A nanobody against a bacterial monooxygenase: sixteen mutants, one question at a time

The target is an antibiotic biosynthesis monooxygenase from Pseudomonadota, possibly one domain of a longer protein: MIHAHPGRQEDAFQAIQEVVHYVARTKPGFLWSNLAKSTDGKTVVNIEAISGAGKVDEFFSDPVFVEKFRKLDAVSTSEFHTYQVDDLVLPGLPAA
The binder is a nanobody of 112 residues, and it starts as: EVQLVESGGGLVQAGGSLRLSCVASGIKLSDDFAAWYRQPPGNERDWVATIFRNFTFFADSVKGRFTVSRDNAKNTLYLQMNSLEPEDTATYYCWDDEDNIWGQGTLVTVSS

In silico complex, binder last:
Amino acid sequence: MIHAHPGRQEDAFQAIQEVVHYVARTKPGFLWSNLAKSTDGKTVVNIEAISGAGKVDEFFSDPVFVEKFRKLDAVSTSEFHTYQVDDLVLPGLPAA
Amino acid sequence: EVQLVESGGGLVQAGGSLRLSCVASGIKLSDDFAAWYRQPPGNERDWVATIFRNFTFFADSVKGRFTVSRDNAKNTLYLQMNSLEPEDTATYYCWDDEDNIWGQGTLVTVSS
């Protein structure tokens, strides 16, 4: 979850987008990401899927990643959590 | 003058503990990113740990055994190393992202 500074949502979005595209090009285990801006202009969400070969902690060993992340941090405050996927609901799937 | 000085290294037996310090002068350690690296004898420098604000990140080889902390009042980065193994033998360096500078290193030798 990325809390953009007031008026800085687009800057925060572009900054996290640059980070995620770099990760997608360079890091093992990247599967996909969904980047979204809140409609109230305040937040950006990056939901990133990483396989078992992906080691998110090791991203912070890479100075290029760190510099891109600093650009994000200049315009926002970030929270990150690792989640276990418990359910995926799609149209037309049988109800359990 | 900008300087990072590591200290606290030495000879320790396997299973032992050491606490490394990195004191910065001429700069303020980054509130955002600071890190520890190590260079085993005859090998390339490997990442050990990163601290970013109140988050910490570790290489798999040290996760659960090492912790990292920062004292902004003392402009000092710490690495607490527990359950040391001979493979942890290396020269340990601190690194500050802001100026991309390194210290001279402190040698840690872990005997079996």

Look first at the site on the target. Helices supply D57, E58, F60, S61, V66, F69, R70 and D73, strands supply S76, T77, S78 and E79, and loops add K55, F80 and H81. So greasy residues sit among charges of both signs, with acids in the majority. What kind of side chain would you point at such a surface?

Everything that follows, structures and outcomes alike, is computed; none of it has been measured at the bench. Residues are numbered sequentially along each chain, not by an antibody scheme. Each mutant is made from the incumbent, the best design so far, and at the outset the model cannot place that design on the target with any confidence.

1. Assess whether S30N + F33L, two edits in the binder's CDR1, is predicted to damage binding to the target. Result: It is; predicted binding suffers, and the starting design remains the incumbent. N30 swaps one small polar side chain for a slightly larger one, while L33 gives up an aromatic ring for a smaller greasy group. Neither the old nor the new design has a trustworthy pose, so there are no contacts to explain the loss, and the two edits cannot be told apart.

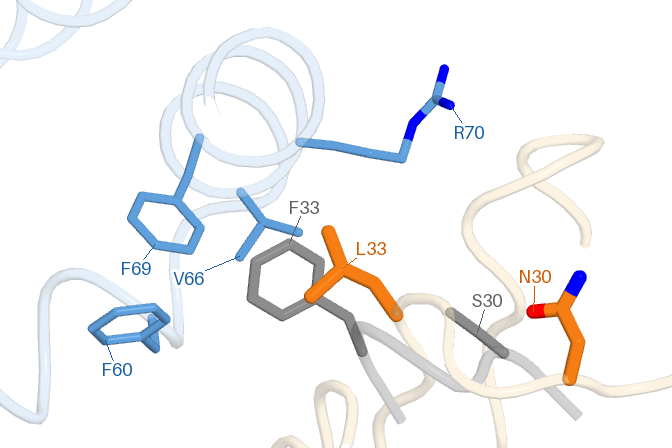
Close-up of F33L and S30N, with the old side chains in gray, the new ones in orange and target residues F60, V66, F69 and R70 in blue. In every panel, a dashed line is a polar contact in that particular model; only those that persist from model to model count as bonds in the text.

2. Would swapping the incumbent for the F55T + F57D + D97H mutant improve our predicted hit? The first two edits are in CDR2, the third in CDR3. Result: No, a predicted setback, and the incumbent stays. Two aromatic rings leave CDR2, one for a small polar group and one for an acid, while CDR3 trades an acid for histidine. Again there is no reliable pose on either side. One possible reason is that D57 on the binder brings a negative charge to a surface already rich in acids.

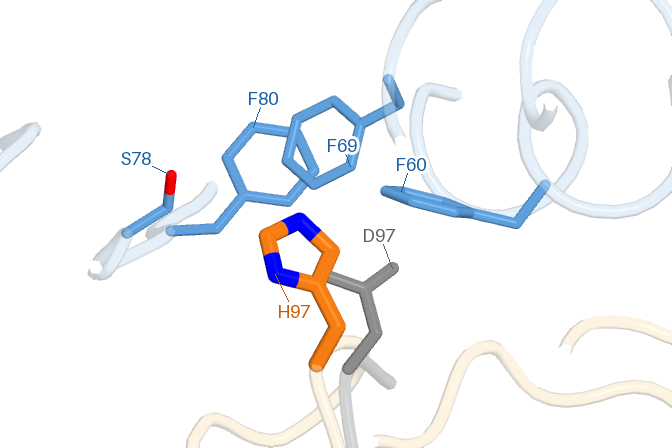
Close-up of D97H, with the earlier binder laid onto the new pose, beside target residues F60, F69, S78 and F80.

3. Is D32E + F33W, a pair of neighbours in CDR1, a predicted upgrade over the incumbent? Result: No, it's a predicted downgrade, and the incumbent holds. E32 keeps the negative charge on a longer side chain, and W33 keeps an aromatic group but a bulkier one. So both edits are conservative in character, and both change size. With no dependable pose before or after, the contacts cannot say which change hurts.

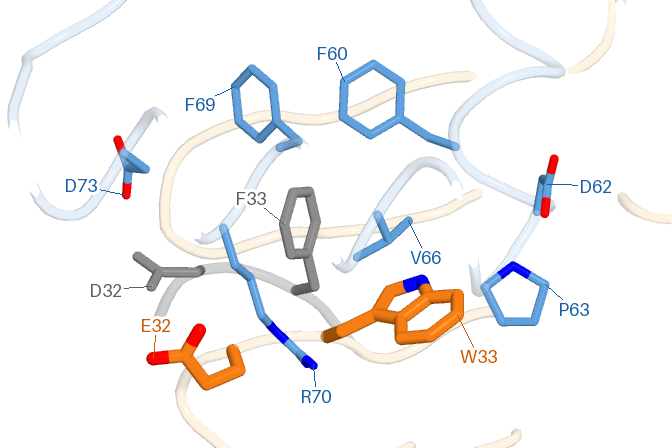
Close-up of F33W and D32E, with target residues F60, D62, P63, V66, F69, R70 and D73.

4. Is the F52Y + D97G mutant, with one edit in CDR2 and one in CDR3, a weaker or stronger partner for the target? Result: Stronger, the model predicts, and this mutant becomes the new incumbent. It can now be placed with confidence. Y52 on the binder packs against the target's F69 and D73 and hydrogen-bonds to D73, whereas G97 makes no lasting contact. The tyrosine's hydroxyl probably helps, since it gives an otherwise greasy ring something polar to offer an acid. Still, the edits arrive together, so G97 may share the credit.

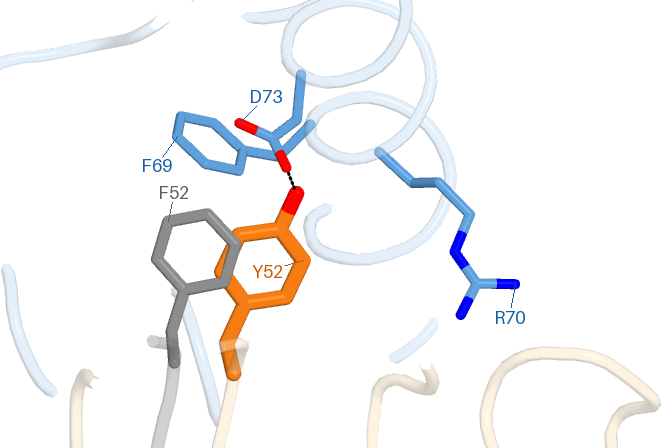
Close-up of F52Y, with target residues F69, R70 and D73.

5. Could Y52M + R53K, side by side in CDR2, boost the binder's predicted affinity for the target? Result: No, it likely reduces binding, and by a large margin; the incumbent stays. Before the edits, Y52 packs on F69 and D73 with a hydrogen bond to D73, and R53 forms a salt bridge with the same D73. Afterwards the confident pose is gone. K53 keeps the positive charge, so loss of charge is not the answer there. M52, however, has no hydroxyl, which may be part of the trouble.

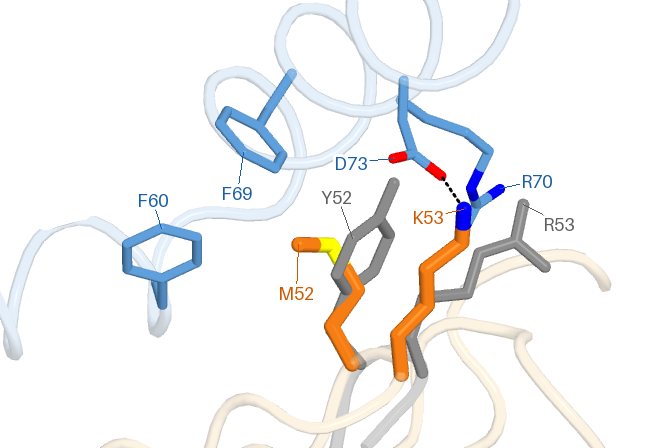
Close-up of Y52M and R53K, with target residues F60, F69, R70 and D73.

6. Assess whether F33N + Y52I + E98D, one edit in each of the three CDRs, is predicted to damage binding. Result: It is; predicted binding suffers, and the incumbent stays. In the incumbent, F33 packs on F60 and V66, Y52 holds F69 and D73, and E98 makes a salt bridge with R70. None of this survives in a pose the model trusts. I52 is greasy but cannot hydrogen-bond to D73 through its side chain, a plausible contributor. D98 keeps its charge on a shorter side chain, and its own share of the loss is unknown.

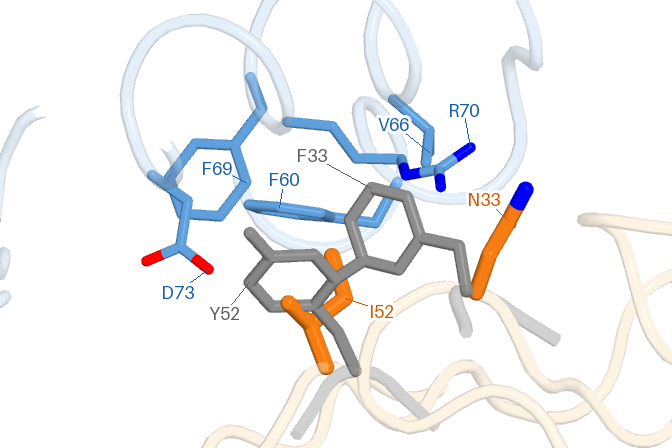
Close-up of Y52I and F33N, with target residues F60, V66, F69, R70 and D73.

7. Would swapping the incumbent for the T50E + G97S mutant, edited in CDR2 and CDR3, improve our predicted hit? Result: No, a large predicted setback, and the incumbent stays. T50 packs on F60, and its side chain hydrogen-bonds to that residue's backbone; G97 touches nothing steadily. The mutant has no confident placement. E50 probably sits badly here, because it puts a charge where a small side chain had rested against a greasy ring. S97 is the milder change on paper, but nothing isolates it.

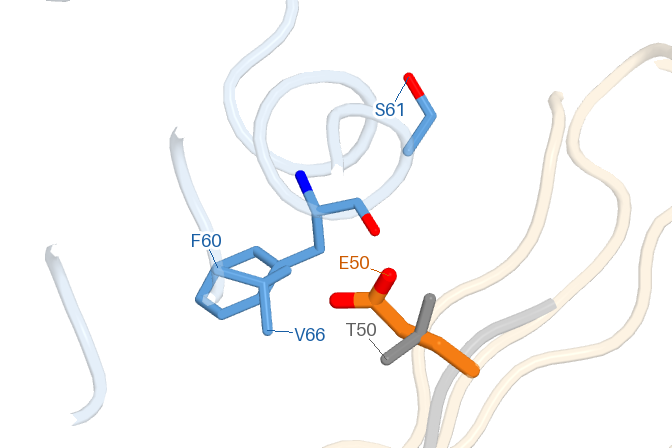
Close-up of T50E, with the mutant laid onto the earlier design's pose, beside target residues F60, S61 and V66.

8. Is D31S + R53I, one edit in CDR1 and one in CDR2, a predicted upgrade over the incumbent? Result: No, it's a predicted downgrade, and the incumbent stays. D31 has no steady contact with the target, but R53 has its salt bridge with D73. The new pose is not reliable. Isoleucine carries no charge, so I53 cannot rebuild that salt bridge, and this is the likelier source of the loss.

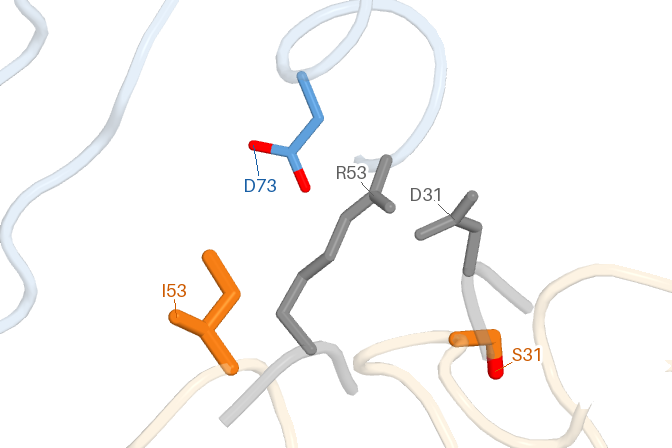
Close-up of R53I and D31S, with target residue D73.

9. Is the F57L + W95M mutant, edited in CDR2 and CDR3, a weaker or stronger partner for the target? Result: Weaker, the model predicts, and by a wide margin; the incumbent stays. The binder's F57 packs on the target's D57 and F60, while W95 packs on P63. Both replacements are greasy, yet the confident pose disappears. What goes missing in each case is an aromatic ring, which may matter, though the pair cannot be separated.

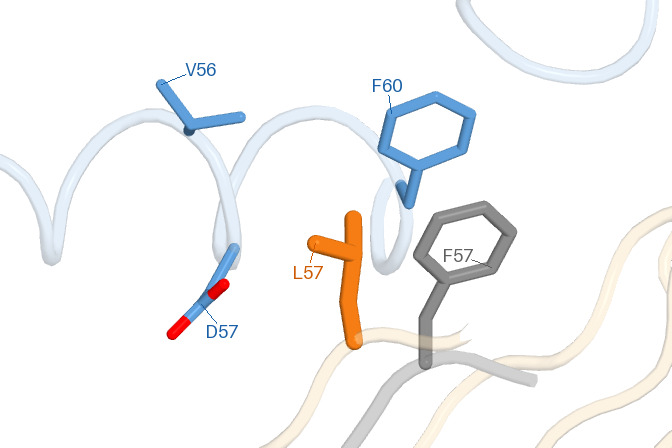
Close-up of F57L, with target residues V56, D57 and F60.

10. Could D32N + A59E + E98Y, one edit in each CDR, boost the binder's predicted affinity? Result: Yes, it likely boosts binding, and this mutant becomes the incumbent. The price is visible: D32 and E98 both give up salt bridges with R70. N32 finds no steady replacement, and E59 makes no steady contact, as A59 made none. Y98, though, packs on V66, R70 and D73 and hydrogen-bonds to D73. The whole pose shifts too. F33 now also packs on F69, and Y52 gains S78, both by packing and by a hydrogen bond to its backbone. T50 loses its hydrogen bond to F60, and W95 leaves P63. The new tyrosine probably helps by combining a ring with a polar group, but the three edits share the credit.

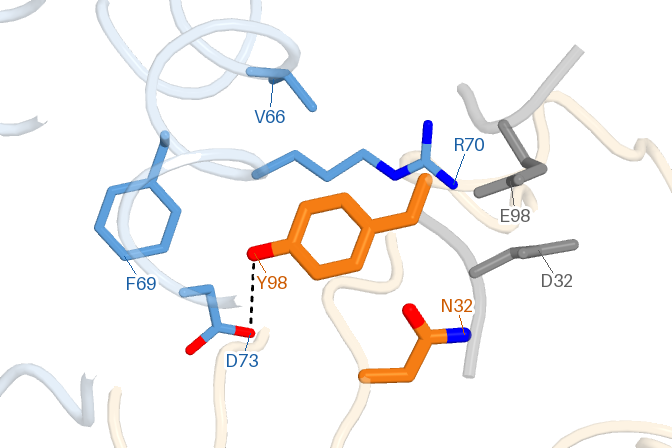
Close-up of E98Y and D32N, with target residues V66, F69, R70 and D73.

11. Assess whether K28T + L29I + F55Y, two edits in CDR1 and one in CDR2, is predicted to damage binding. Result: It is; predicted binding suffers, and the incumbent stays. This one is a puzzle. Positions 28 and 29 touch nothing steadily before or after. Y55 keeps F55's packing on E79 and F80 and even adds a side-chain hydrogen bond to the backbone of F80. The one visible loss is elsewhere, where Y98 no longer packs on V66. The contacts do not really account for the result.

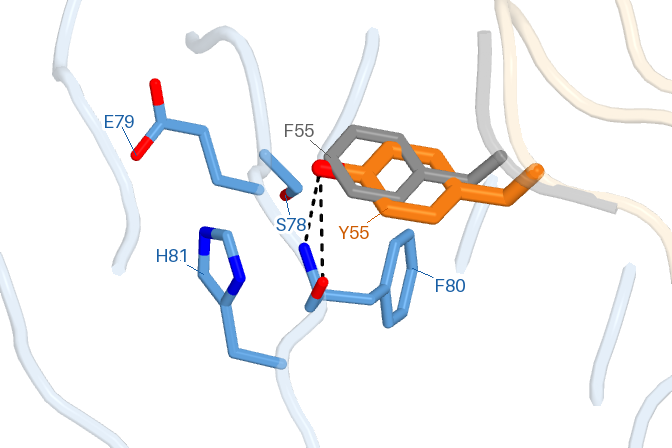
Close-up of F55Y, with target residues S78, E79, F80 and H81.

12. Would swapping the incumbent for the Y52F + T56R + Y98D mutant, with two edits in CDR2 and one in CDR3, improve our predicted hit? Result: No, a large predicted setback, and the incumbent stays. Y52 packs on F69, D73, S78 and F80 and hydrogen-bonds to D73 and to the backbone of S78. Y98 packs on V66, R70 and D73, with its own hydrogen bond to D73, while T56 only grazes the target's D57. The confident pose is lost. F52 keeps the ring but lacks the hydroxyl, so it cannot make either hydrogen bond, a likely part of the damage.

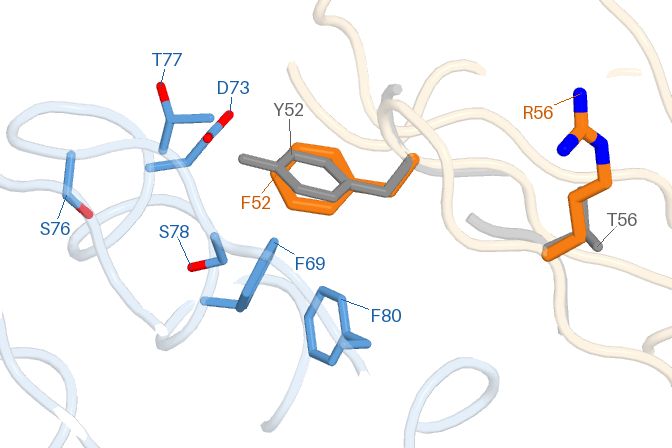
Close-up of Y52F and T56R, with the mutant laid onto the earlier design's pose, beside target residues F69, D73, S76, T77, S78 and F80.

13. Is T50I + F55R, both in CDR2, a predicted upgrade over the incumbent? Result: No, it's a large predicted downgrade, and the incumbent stays. T50 packs on F60, and F55 packs on E79 and F80; the mutant has no pose to rely on. R55 might have been expected to please E79, since their charges are opposite. Perhaps that does not repay the loss of an aromatic ring beside F80, but I50 may be to blame as well.

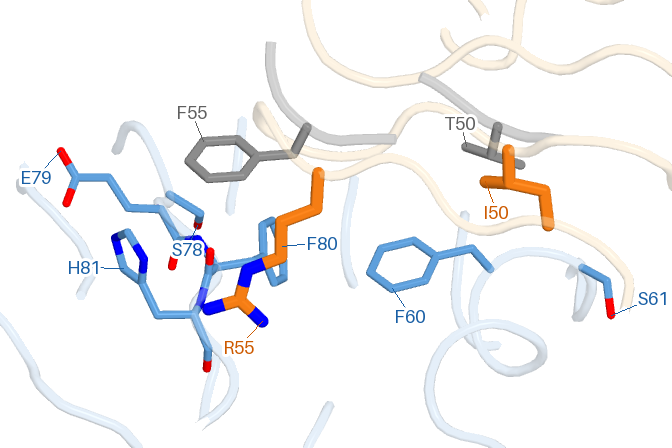
Close-up of F55R and T50I, with the mutant laid onto the earlier design's pose, beside target residues F60, S61, S78, E79, F80 and H81.

14. Is the F33I + G97A mutant, edited in CDR1 and CDR3, a weaker or stronger partner for the target? Result: Stronger, the model predicts, and by a large margin; it becomes the incumbent. Now count what changes. F33 packs on F60, V66 and F69, while I33 packs on F69 and R70 only. G97 brushes V66, and A97 brushes V66 and R70. Y98 loses its packing on V66. That is hardly a richer set of contacts, so they do not explain so large a gain, and neither edit can claim it alone.

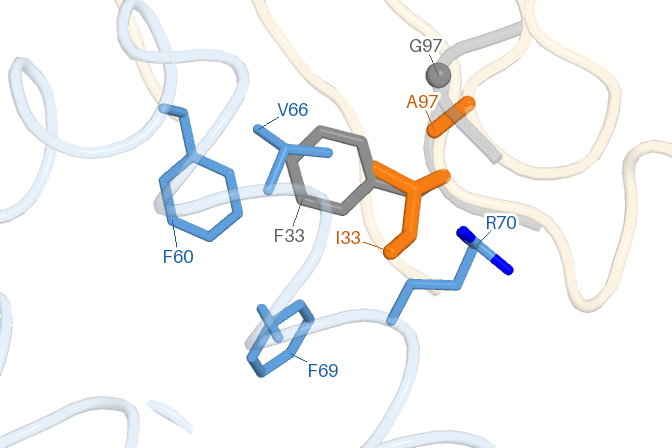
Close-up of F33I and G97A, with target residues F60, V66, F69 and R70.

15. Could Y52I + F57W + F58P, all in CDR2, boost the binder's predicted affinity? Result: No, it likely reduces binding, and severely; the incumbent stays. Y52 has its packing and two hydrogen bonds, F57 packs on the target's D57 and F60 and on F80, and F58 hydrogen-bonds to the target's D57 through its own backbone. No confident pose remains. I52 cannot replace the tyrosine's side-chain hydrogen bonds, which probably contributes. W57 is still aromatic but larger, and P58 alters the backbone itself, so either could add to the harm.

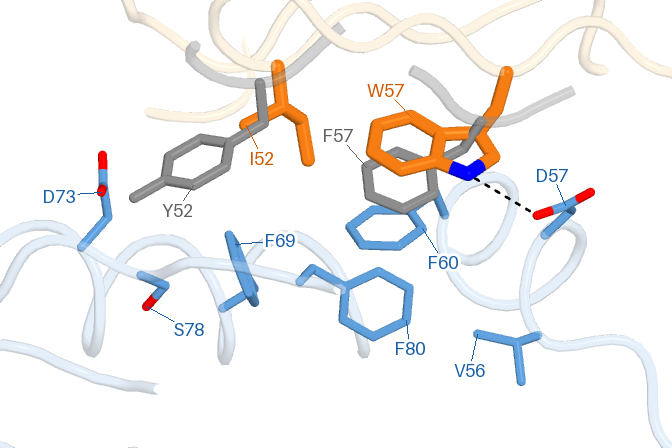
Close-up of Y52I and F57W, with target residues V56, D57, F60, F69, D73, S78 and F80.

16. Assess whether I33V + T50V + F58Y, one edit in CDR1 and two in CDR2, is predicted to damage binding. Result: It is; predicted binding suffers badly, and the incumbent stays. I33 packs on F69 and R70, T50 packs on F60, and F58 makes its backbone hydrogen bond to D57. All three edits look gentle, yet the reliable pose vanishes. V33 and V50 could still offer greasy contact, so the old contacts alone do not show why the fall is so steep.

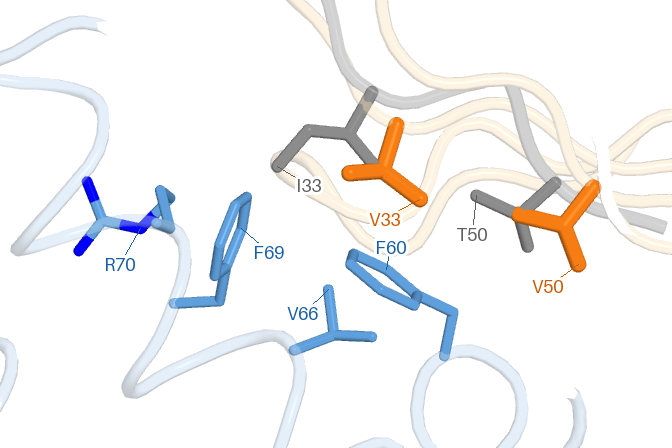
Close-up of I33V and T50V, with target residues F60, V66, F69 and R70.

The best design overall is therefore the mutant from question 14, which is predicted to be far better than the start: EVQLVESGGGLVQAGGSLRLSCVASGIKLSDNIAAWYRQPPGNERDWVATIYRNFTFFEDSVKGRFTVSRDNAKNTLYLQMNSLEPEDTATYYCWDAYDNIWGQGTLVTVSS

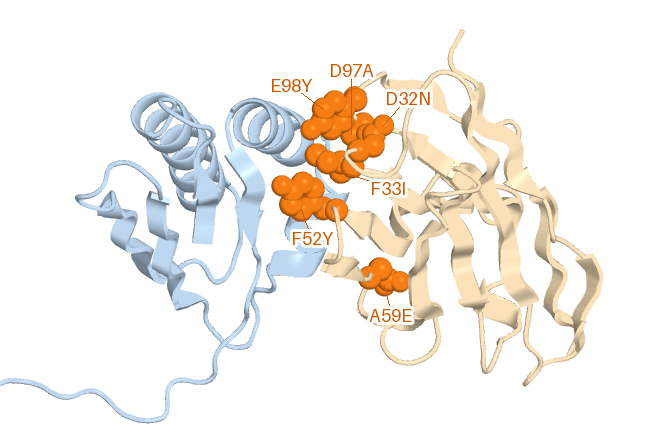
The whole final complex, with the target in pale blue, the binder in pale orange and the side chains that differ from the start as orange spheres.

So what does this target want from a binder, as far as the predictions go? They favor a CDR2 that carries much of the interface. Position 52 wants tyrosine, a ring for F69 and F80 with a polar group for D73 and the backbone of S78; methionine, isoleucine and phenylalanine all appear in losing mutants. Position 53 favors arginine, which pairs with D73 and packs on T77. Lysine and isoleucine both lose there, though never alone.

Positions 55 and 57 favor phenylalanine, against E79 and F80 and against D57, F60 and F80. Every replacement tried sits in a losing mutant, even the aromatic ones, so a ring by itself is no guarantee. Position 50 favors the small threonine beside F60, and position 58 is best left as phenylalanine, whose backbone bonds to D57.

In CDR3, position 98 favors tyrosine, which packs on R70 and hydrogen-bonds to D73, while W95 packs on V66 and is worth keeping. Position 97 does best with glycine, then alanine; serine and histidine lose in company. In CDR1, position 33 favors isoleucine, though its advantage is entangled with A97 and the contacts do not explain it.

The framework helps as well: W47 packs on D57, E58, F60 and S61, D60 pairs with K55, and K63 pairs with the target's D57. What should be avoided? Above all, acids set against the target's own acids without a partner. E59 lies near E58 with like charge, a spot worth questioning. And be wary of changing several contact residues at once: the predictions punish it often, and the blame is then hard to assign.